Fitting a nanobody to a DUF4276 family protein

One glutamate stands out on a helix near the C-terminus of our target, a DUF4276 family protein from Xanthomonadaceae. The starting nanobody holds it in three ways: with a salt bridge, with backbone hydrogen bonds and with a proline resting against it. Nothing here is measured in a lab; the structures and the effects on binding are all computed predictions.

The target sequence: MIGIIVDGEGDYAAFKARYRTGVRVYRSDGPRGHLVSDEAIISGAKKQIEQLRKFGCEKIAIVTDLEDRKIHCSEFKLSCEARIRDSGYGDDVCIFVADRMLENWILADVAYLSTKKVYLKKVGRQKRYESTDGKSELKKLFEKGYDYSEIRHGQELFPLLRSDQAVKFSPSFATFIEELGLA

The starting nanobody: QLQLVESGGGLVQAGGSLRLSCTASGRRGPRGWFRQGPGKEREFVASILGNGILIYYADSVKGRFTISRDNAKNTLYLQMNSLKSEDTAVYYCAKIIPIFSGTPDQWGFYVDVWGKGTRVTVSS

This is the structural model for those sequences.
Amino acid sequence: MIGIIVDGEGDYAAFKARYRTGVRVYRSDGPRGHLVSDEAIISGAKKQIEQLRKFGCEKIAIVTDLEDRKIHCSEFKLSCEARIRDSGYGDDVCIFVADRMLENWILADVAYLSTKKVYLKKVGRQKRYESTDGKSELKKLFEKGYDYSEIRHGQELFPLLRSDQAVKFSPSFATFIEELGLA
Amino acid sequence: QLQLVESGGGLVQAGGSLRLSCTASGRRGPRGWFRQGPGKEREFVASILGNGILIYYADSVKGRFTISRDNAKNTLYLQMNSLKSEDTAVYYCAKIIPIFSGTPDQWGFYVDVWGKGTRVTVSS
Repeated sequence: MIGIIVDGEGDYAAFKARYRTGVRVYRSDGPRGHLVSDEAIISGAKKQIEQLRKFGCEKIAIVTDLEDRKIHCSEFKLSCEARIRDSGYGDDVCIFVADRMLENWILADVAYLSTKKVYLKKVGRQKRYESTDGKSELKKLFEKGYDYSEIRHGQELFPLLRSDQAVKFSPSFATFIEELGLA
Repeated sequence: QLQLVESGGGLVQAGGSLRLSCTASGRRGPRGWFRQGPGKEREFVASILGNGILIYYADSVKGRFTISRDNAKNTLYLQMNSLKSEDTAVYYCAKIIPIFSGTPDQWGFYVDVWGKGTRVTVSS
């Protein structure tokens, strides 16, 4: 059993919709935004870590967004991992940083997703969207007459994402999938 | 705390083969092999990431070396065939964090954790 802790309501809905078995998804109590420290992210997940350990989760993953932070995604992940160790957690607790947000992971297979949903403009060639403003980029791909909704469309699109394809276009997603052994 | 322990190094004649192993204590994740020859800087050899979907080799070893992993044993392998004297080096296993390079279609990485190294000597 894997525990996943996310900080946004849209991320929560999307992860719950994608990972229905063998995974338990909780929402962090911590603050959000690019000004939130690595320390605050880890402390804000404390209750959820304790609850997931009681449930019997063997691995507990915090998933957070890089957002507008100026630090490189890999450096922020390393900083957060050091904070986890300094807080006394073992190897059962880890963190993953989306570069820059969940929408960037969705965009990593958007050419395929565009064939599945009428509200997306058809995308003929898969592109790299990592490190871009993923929300803005995904909004640009919506057909005229449809408005992007983080909660609705996240939970519709994220479950359809093909991990074996998306790992080719998102290093942050590839790290998440490989370290947890998820599809 | 992740620790990486290499084994399988030794002395081998040119044209021979060796298999290096790297056993990890801790979490799985992207991995790579690096080497440092006498008087040289540490250089990339091979990497495996994306659950084995993405495999890269340095040009100098492509076609001769094969990287693989056994996730059940949390062990990384480097099969080295057709060894040359130029392959003489200390070989290091590493946990890597993939990033984009500045070049489309290519990835870079940071090294998070280095192994202790295992020595390979290729004699004429």

Numbering runs sequentially along each chain, not by an antibody scheme, and the glutamate is the target's Glu178. Each mutation is made in the nanobody, on the best design so far, which we call the baseline.

The first mutation, Pro98→Gln, replaces a proline in the long CDR3 loop that rests on target Pro171. Against the baseline, its predicted binding is judged far worse. The mutant has no reliable placement on the target, so there are no new contacts to inspect. Proline may both stiffen the loop and supply a compact nonpolar surface, jobs that suit a flexible, polar glutamine poorly.

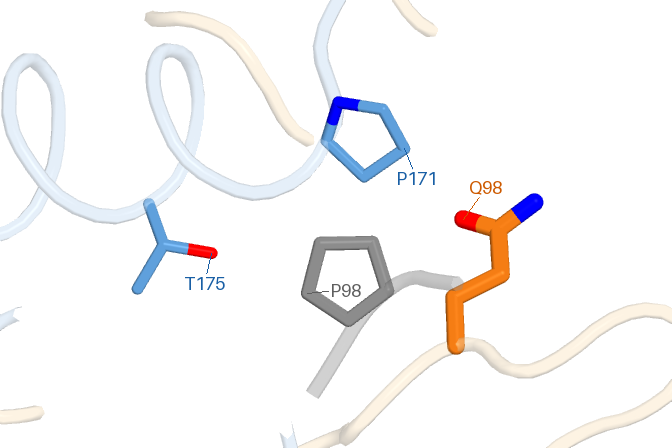
Pro98→Gln, overlaid on the baseline pose near target Pro171 and Thr175, with the old side chain gray, the new one orange and target residues blue. Throughout, dashed lines are the polar contacts of just the one model drawn; some don't hold up in repeat predictions, and the text doesn't count them.

Asn51→Lys alters a residue that lies against target Ile177 and makes a backbone hydrogen bond to Glu178. Modelled binding after this mutation is sharply reduced. No convincing complex emerges. A positive charge near a glutamate sounds attractive, but lysine may be too long for the space asparagine occupies.

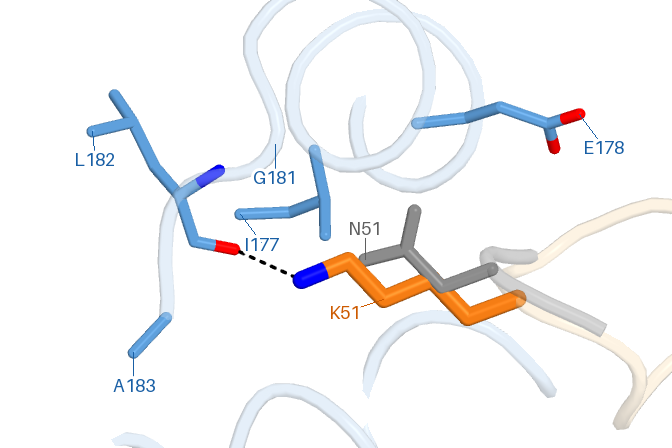
Asn51→Lys beside target Ile177, Glu178 and Leu182.

Pro30→Arg swaps out the proline that leans on target Glu178. In this mutant, expected binding is greatly diminished. Again the nanobody's position is uncertain. A plausible reading is that this spot needs the ring's shape or rigidity more than a complementary charge.

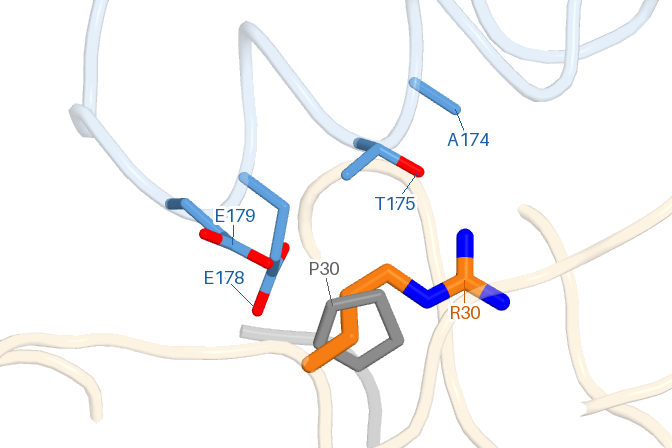
Pro30→Arg with target Thr175, Glu178 and Glu179.

Phe100→Trp enlarges an aromatic side chain that touches target Arg128, Glu130 and Pro171. Its computed binding comes out about equal to that of the baseline, which stays as it is. Of those partners, tryptophan keeps only Arg128, while a close approach between two positive charges, nanobody Lys95 and target Lys77, disappears. Lost packing and eased repulsion may offset each other.

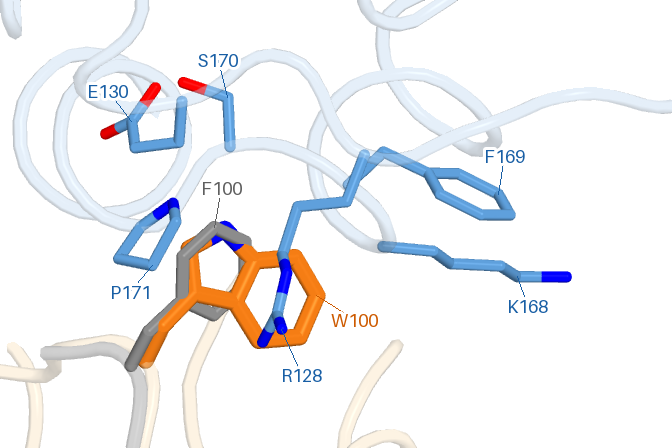
Phe100→Trp among target Arg128, Glu130 and Pro171.

Tyr110→Lys puts a charged chain in place of a ring that sits against target Ser74. Predicted binding afterward is essentially unchanged, and the mutation is not kept. The lysine contacts target Glu75 instead and forms a salt bridge with it. Such pairs often earn little at a protein surface, since both charges are already comfortable in water.

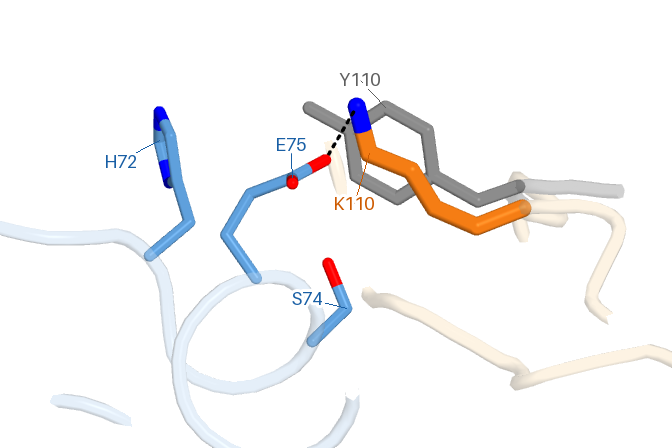
Tyr110→Lys near target Ser74 and Glu75.

Tyr110→Val trades the same ring on target Ser74 for a short, branched side chain. This mutant's modelled binding is greatly enhanced, and it becomes the baseline. Valine keeps the Ser74 contact, nanobody Ile97 gains a contact with target Lys77, and nanobody Lys95 no longer sits close to that like charge. The smaller residue may let the loop settle more snugly. Charge relief is probably not the whole story, since Phe100→Trp has it too.

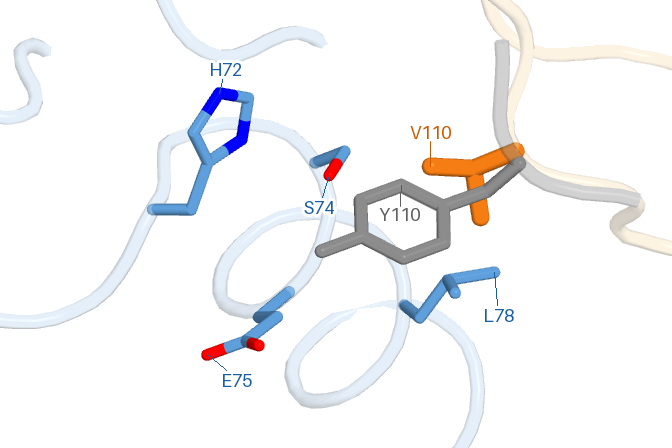
Tyr110→Val near target Ser74, Glu75 and Leu78.

With Val110 in place, Gly50→Leu adds a side chain where the nanobody has only a backbone hydrogen bond to target Glu178. Compared with the baseline, its predicted binding is about equivalent, so glycine stays. Leucine keeps the bond and touches target Val167, Lys168 and Glu178. Elsewhere in the nanobody, Arg31 replaces Arg69 in a salt bridge to Glu178, Pro30 loses its contact with that glutamate, and Arg27 leaves target Cys94. It looks like an even trade.

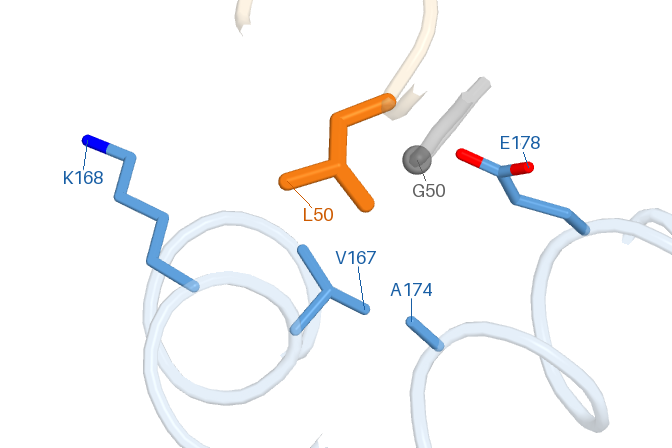
Gly50→Leu with target Val167, Lys168 and Glu178.

Trp107→Leu shrinks a large ring system that spans target Lys168, Pro171 and Ala174. Computed binding after the swap is reduced. Leucine only grazes Pro171, and a new contact between nanobody Ile53 and target Lys168 apparently cannot make up the difference. Being hydrophobic seems insufficient without tryptophan's reach.

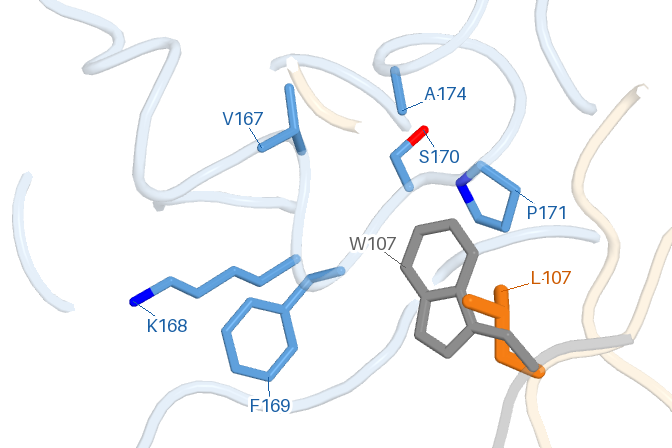
Trp107→Leu facing target Lys168, Pro171 and Ala174.

Trp107→Ile presents a differently branched side chain to the same three target residues. Here expected binding is severely diminished. Isoleucine makes no lasting contact with the target, which supports the idea that this patch needs a broad, flat surface laid across it.

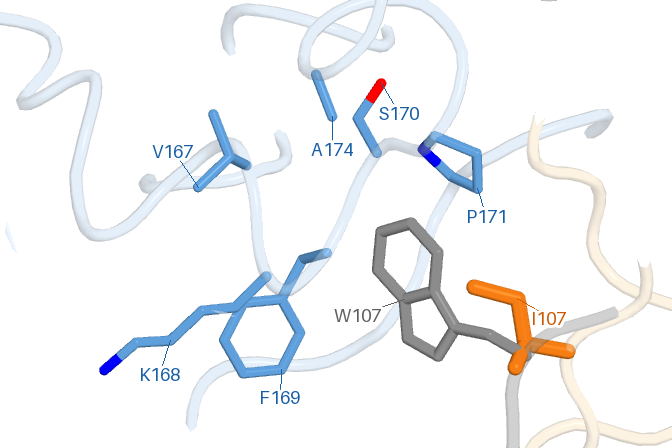
Trp107→Ile facing target Lys168, Pro171 and Ala174.

Pro30→Ala leaves just a methyl group where the proline ring meets target Glu178. Set against the baseline, its predicted binding is far worse. Alanine hardly reaches the glutamate, and nanobody Asn51 loses its backbone hydrogen bond there. Nanobody Arg27 also gives up its salt bridge to target Glu81 and its contact with Cys94, although nanobody Ile53 picks up target Lys168. With both a large and a small replacement faring badly, proline probably holds this loop in a shape that other contacts depend on.

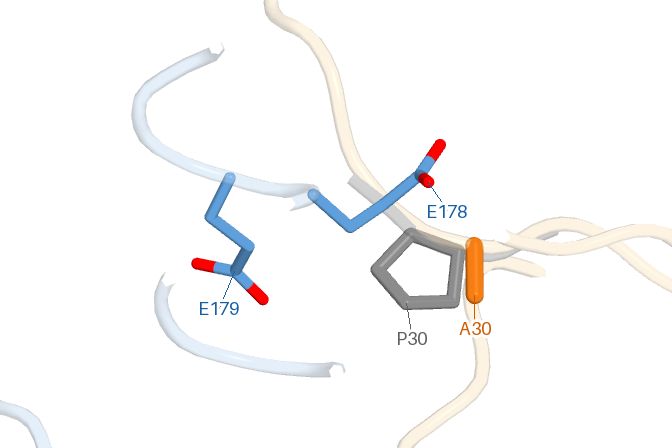
Pro30→Ala beside target Glu178 and Glu179.

Val110→Arg exchanges the compact valine on target Ser74 for a long, positive side chain. Modelled binding after this change is much reduced. Yet arginine hydrogen bonds to Ser74 and both touches and forms a salt bridge with target Glu75, so the contacts alone don't explain the result. Since tyrosine, lysine and arginine all trail valine, small size may matter more here than polar bonds.

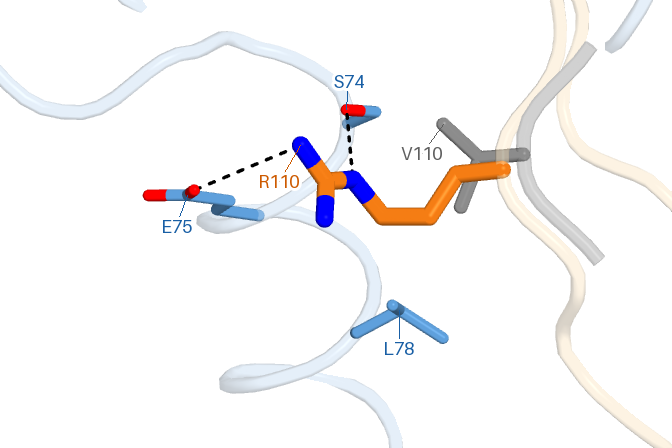
Val110→Arg near target Ser74, Glu75 and Leu78.

Trp107→Ser substitutes a small polar residue for the ring covering target Lys168, Pro171 and Ala174. The mutant's computed binding is heavily diminished. It finds no dependable position on the target, probably because serine supplies almost none of the surface that tryptophan buries.

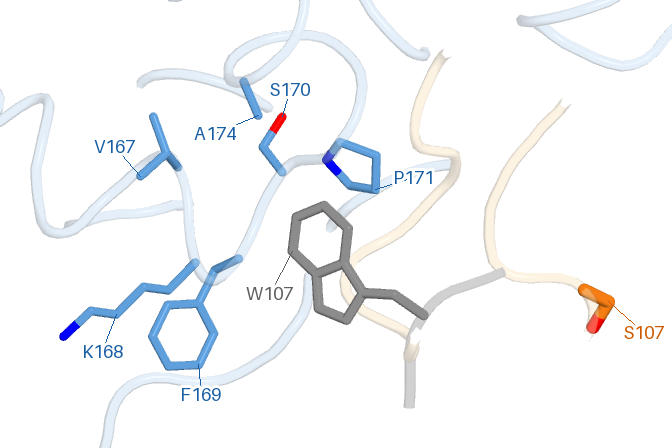
Trp107→Ser, overlaid on the baseline pose near target Lys168, Pro171 and Ala174.

Gly26→Asn changes a residue that only brushes target Asp91. Its predicted binding is judged level with the baseline, and the mutation is left behind. Asparagine makes the same glancing contact, while nanobody Arg27 loses touch with target Cys94. This position seems too peripheral for the added amide to matter.

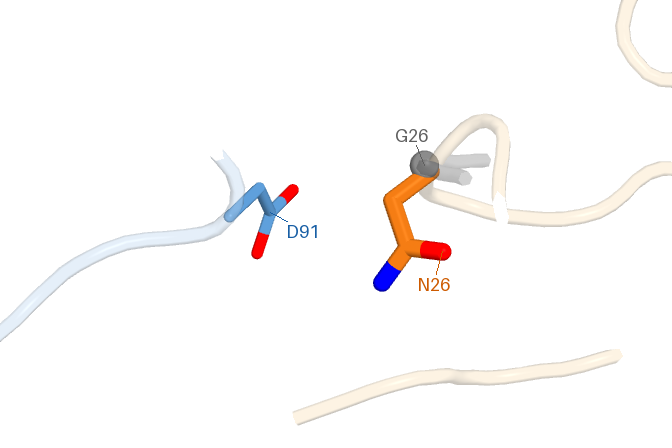
Gly26→Asn next to target Asp91.

Gly29→Phe places an aromatic ring on a residue that scarcely meets target Glu178 and Glu179. Expected binding after the mutation is improved, and this design becomes the baseline. Phenylalanine lies against Glu179, as nanobody Pro30 now does too, and nanobody Arg28 gains packing and a salt bridge with Glu178. A salt bridge from nanobody Lys95 to Glu179 is lost. The ring probably covers the nonpolar stem of the glutamate, and replacing a flexible glycine may also steady the loop.

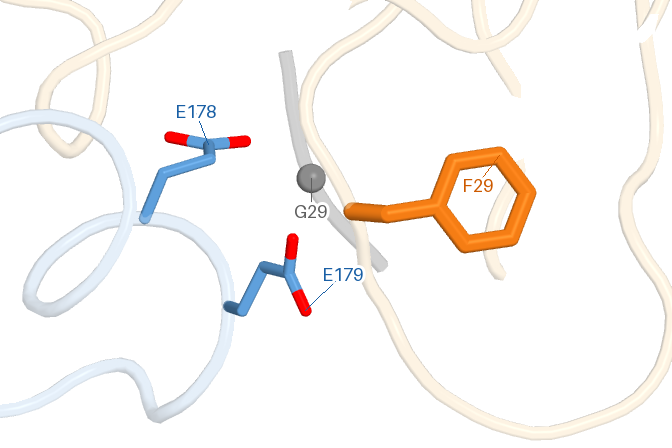
Gly29→Phe beside target Glu178 and Glu179.

Phe100→Leu removes a ring that, in this baseline, contacts target Arg128, Glu130, Phe169 and Pro171. The mutant's modelled binding is roughly preserved, so phenylalanine stays. Leucine keeps all of those partners except Phe169, and nanobody Trp107 gains a contact with target Ser170. The position appears to accept several sizeable hydrophobic residues, aromatic or not.

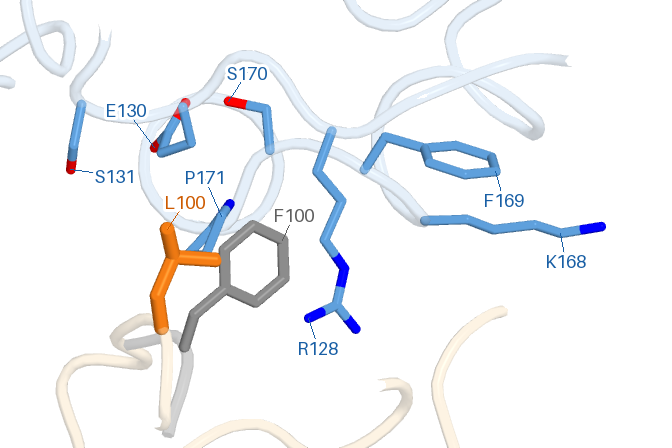
Phe100→Leu among target Arg128, Glu130, Phe169 and Pro171.

The best design overall is Gly29→Phe + Tyr110→Val. It is predicted to bind far better than the starting nanobody, with a confidently modelled interface.

Its sequence: QLQLVESGGGLVQAGGSLRLSCTASGRRFPRGWFRQGPGKEREFVASILGNGILIYYADSVKGRFTISRDNAKNTLYLQMNSLKSEDTAVYYCAKIIPIFSGTPDQWGFVVDVWGKGTRVTVSS

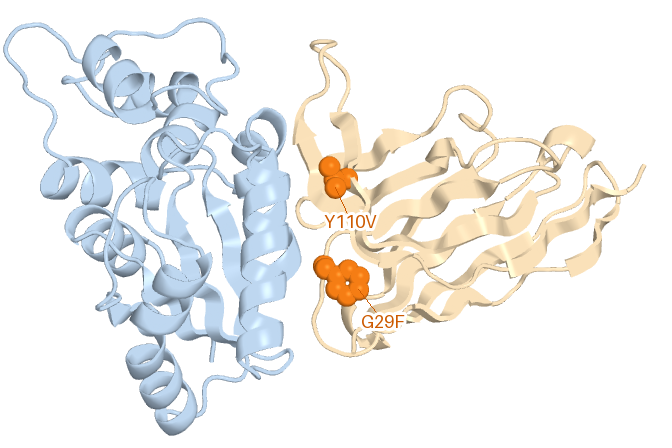
The whole final complex, with the target pale blue, the nanobody pale orange and the side chains from Gly29→Phe + Tyr110→Val as orange spheres.

Against this target, the predictions favor a binder that surrounds Glu178 and Glu179. On the nanobody, that means arginines at 27, 28 and 69 for salt bridges, backbone hydrogen bonds from Gly50 and Asn51, a phenylalanine ring at 29 and a rigid proline at 30. The patch around target Pro171 is best served by nanobody Pro98 and the broad ring of Trp107, with a freer choice of bulky hydrophobic residue at 100. Along target Ser74, Lys77 and Leu78, the models prefer nonpolar packing from nanobody Ile97 and a compact valine at 110.

The predictions argue against shrinking nanobody Trp107, replacing Pro30 or Pro98, or putting long, positive side chains at 30, 51 or 110 simply because a target glutamate is nearby. At those positions, shape appears to count for more than charge.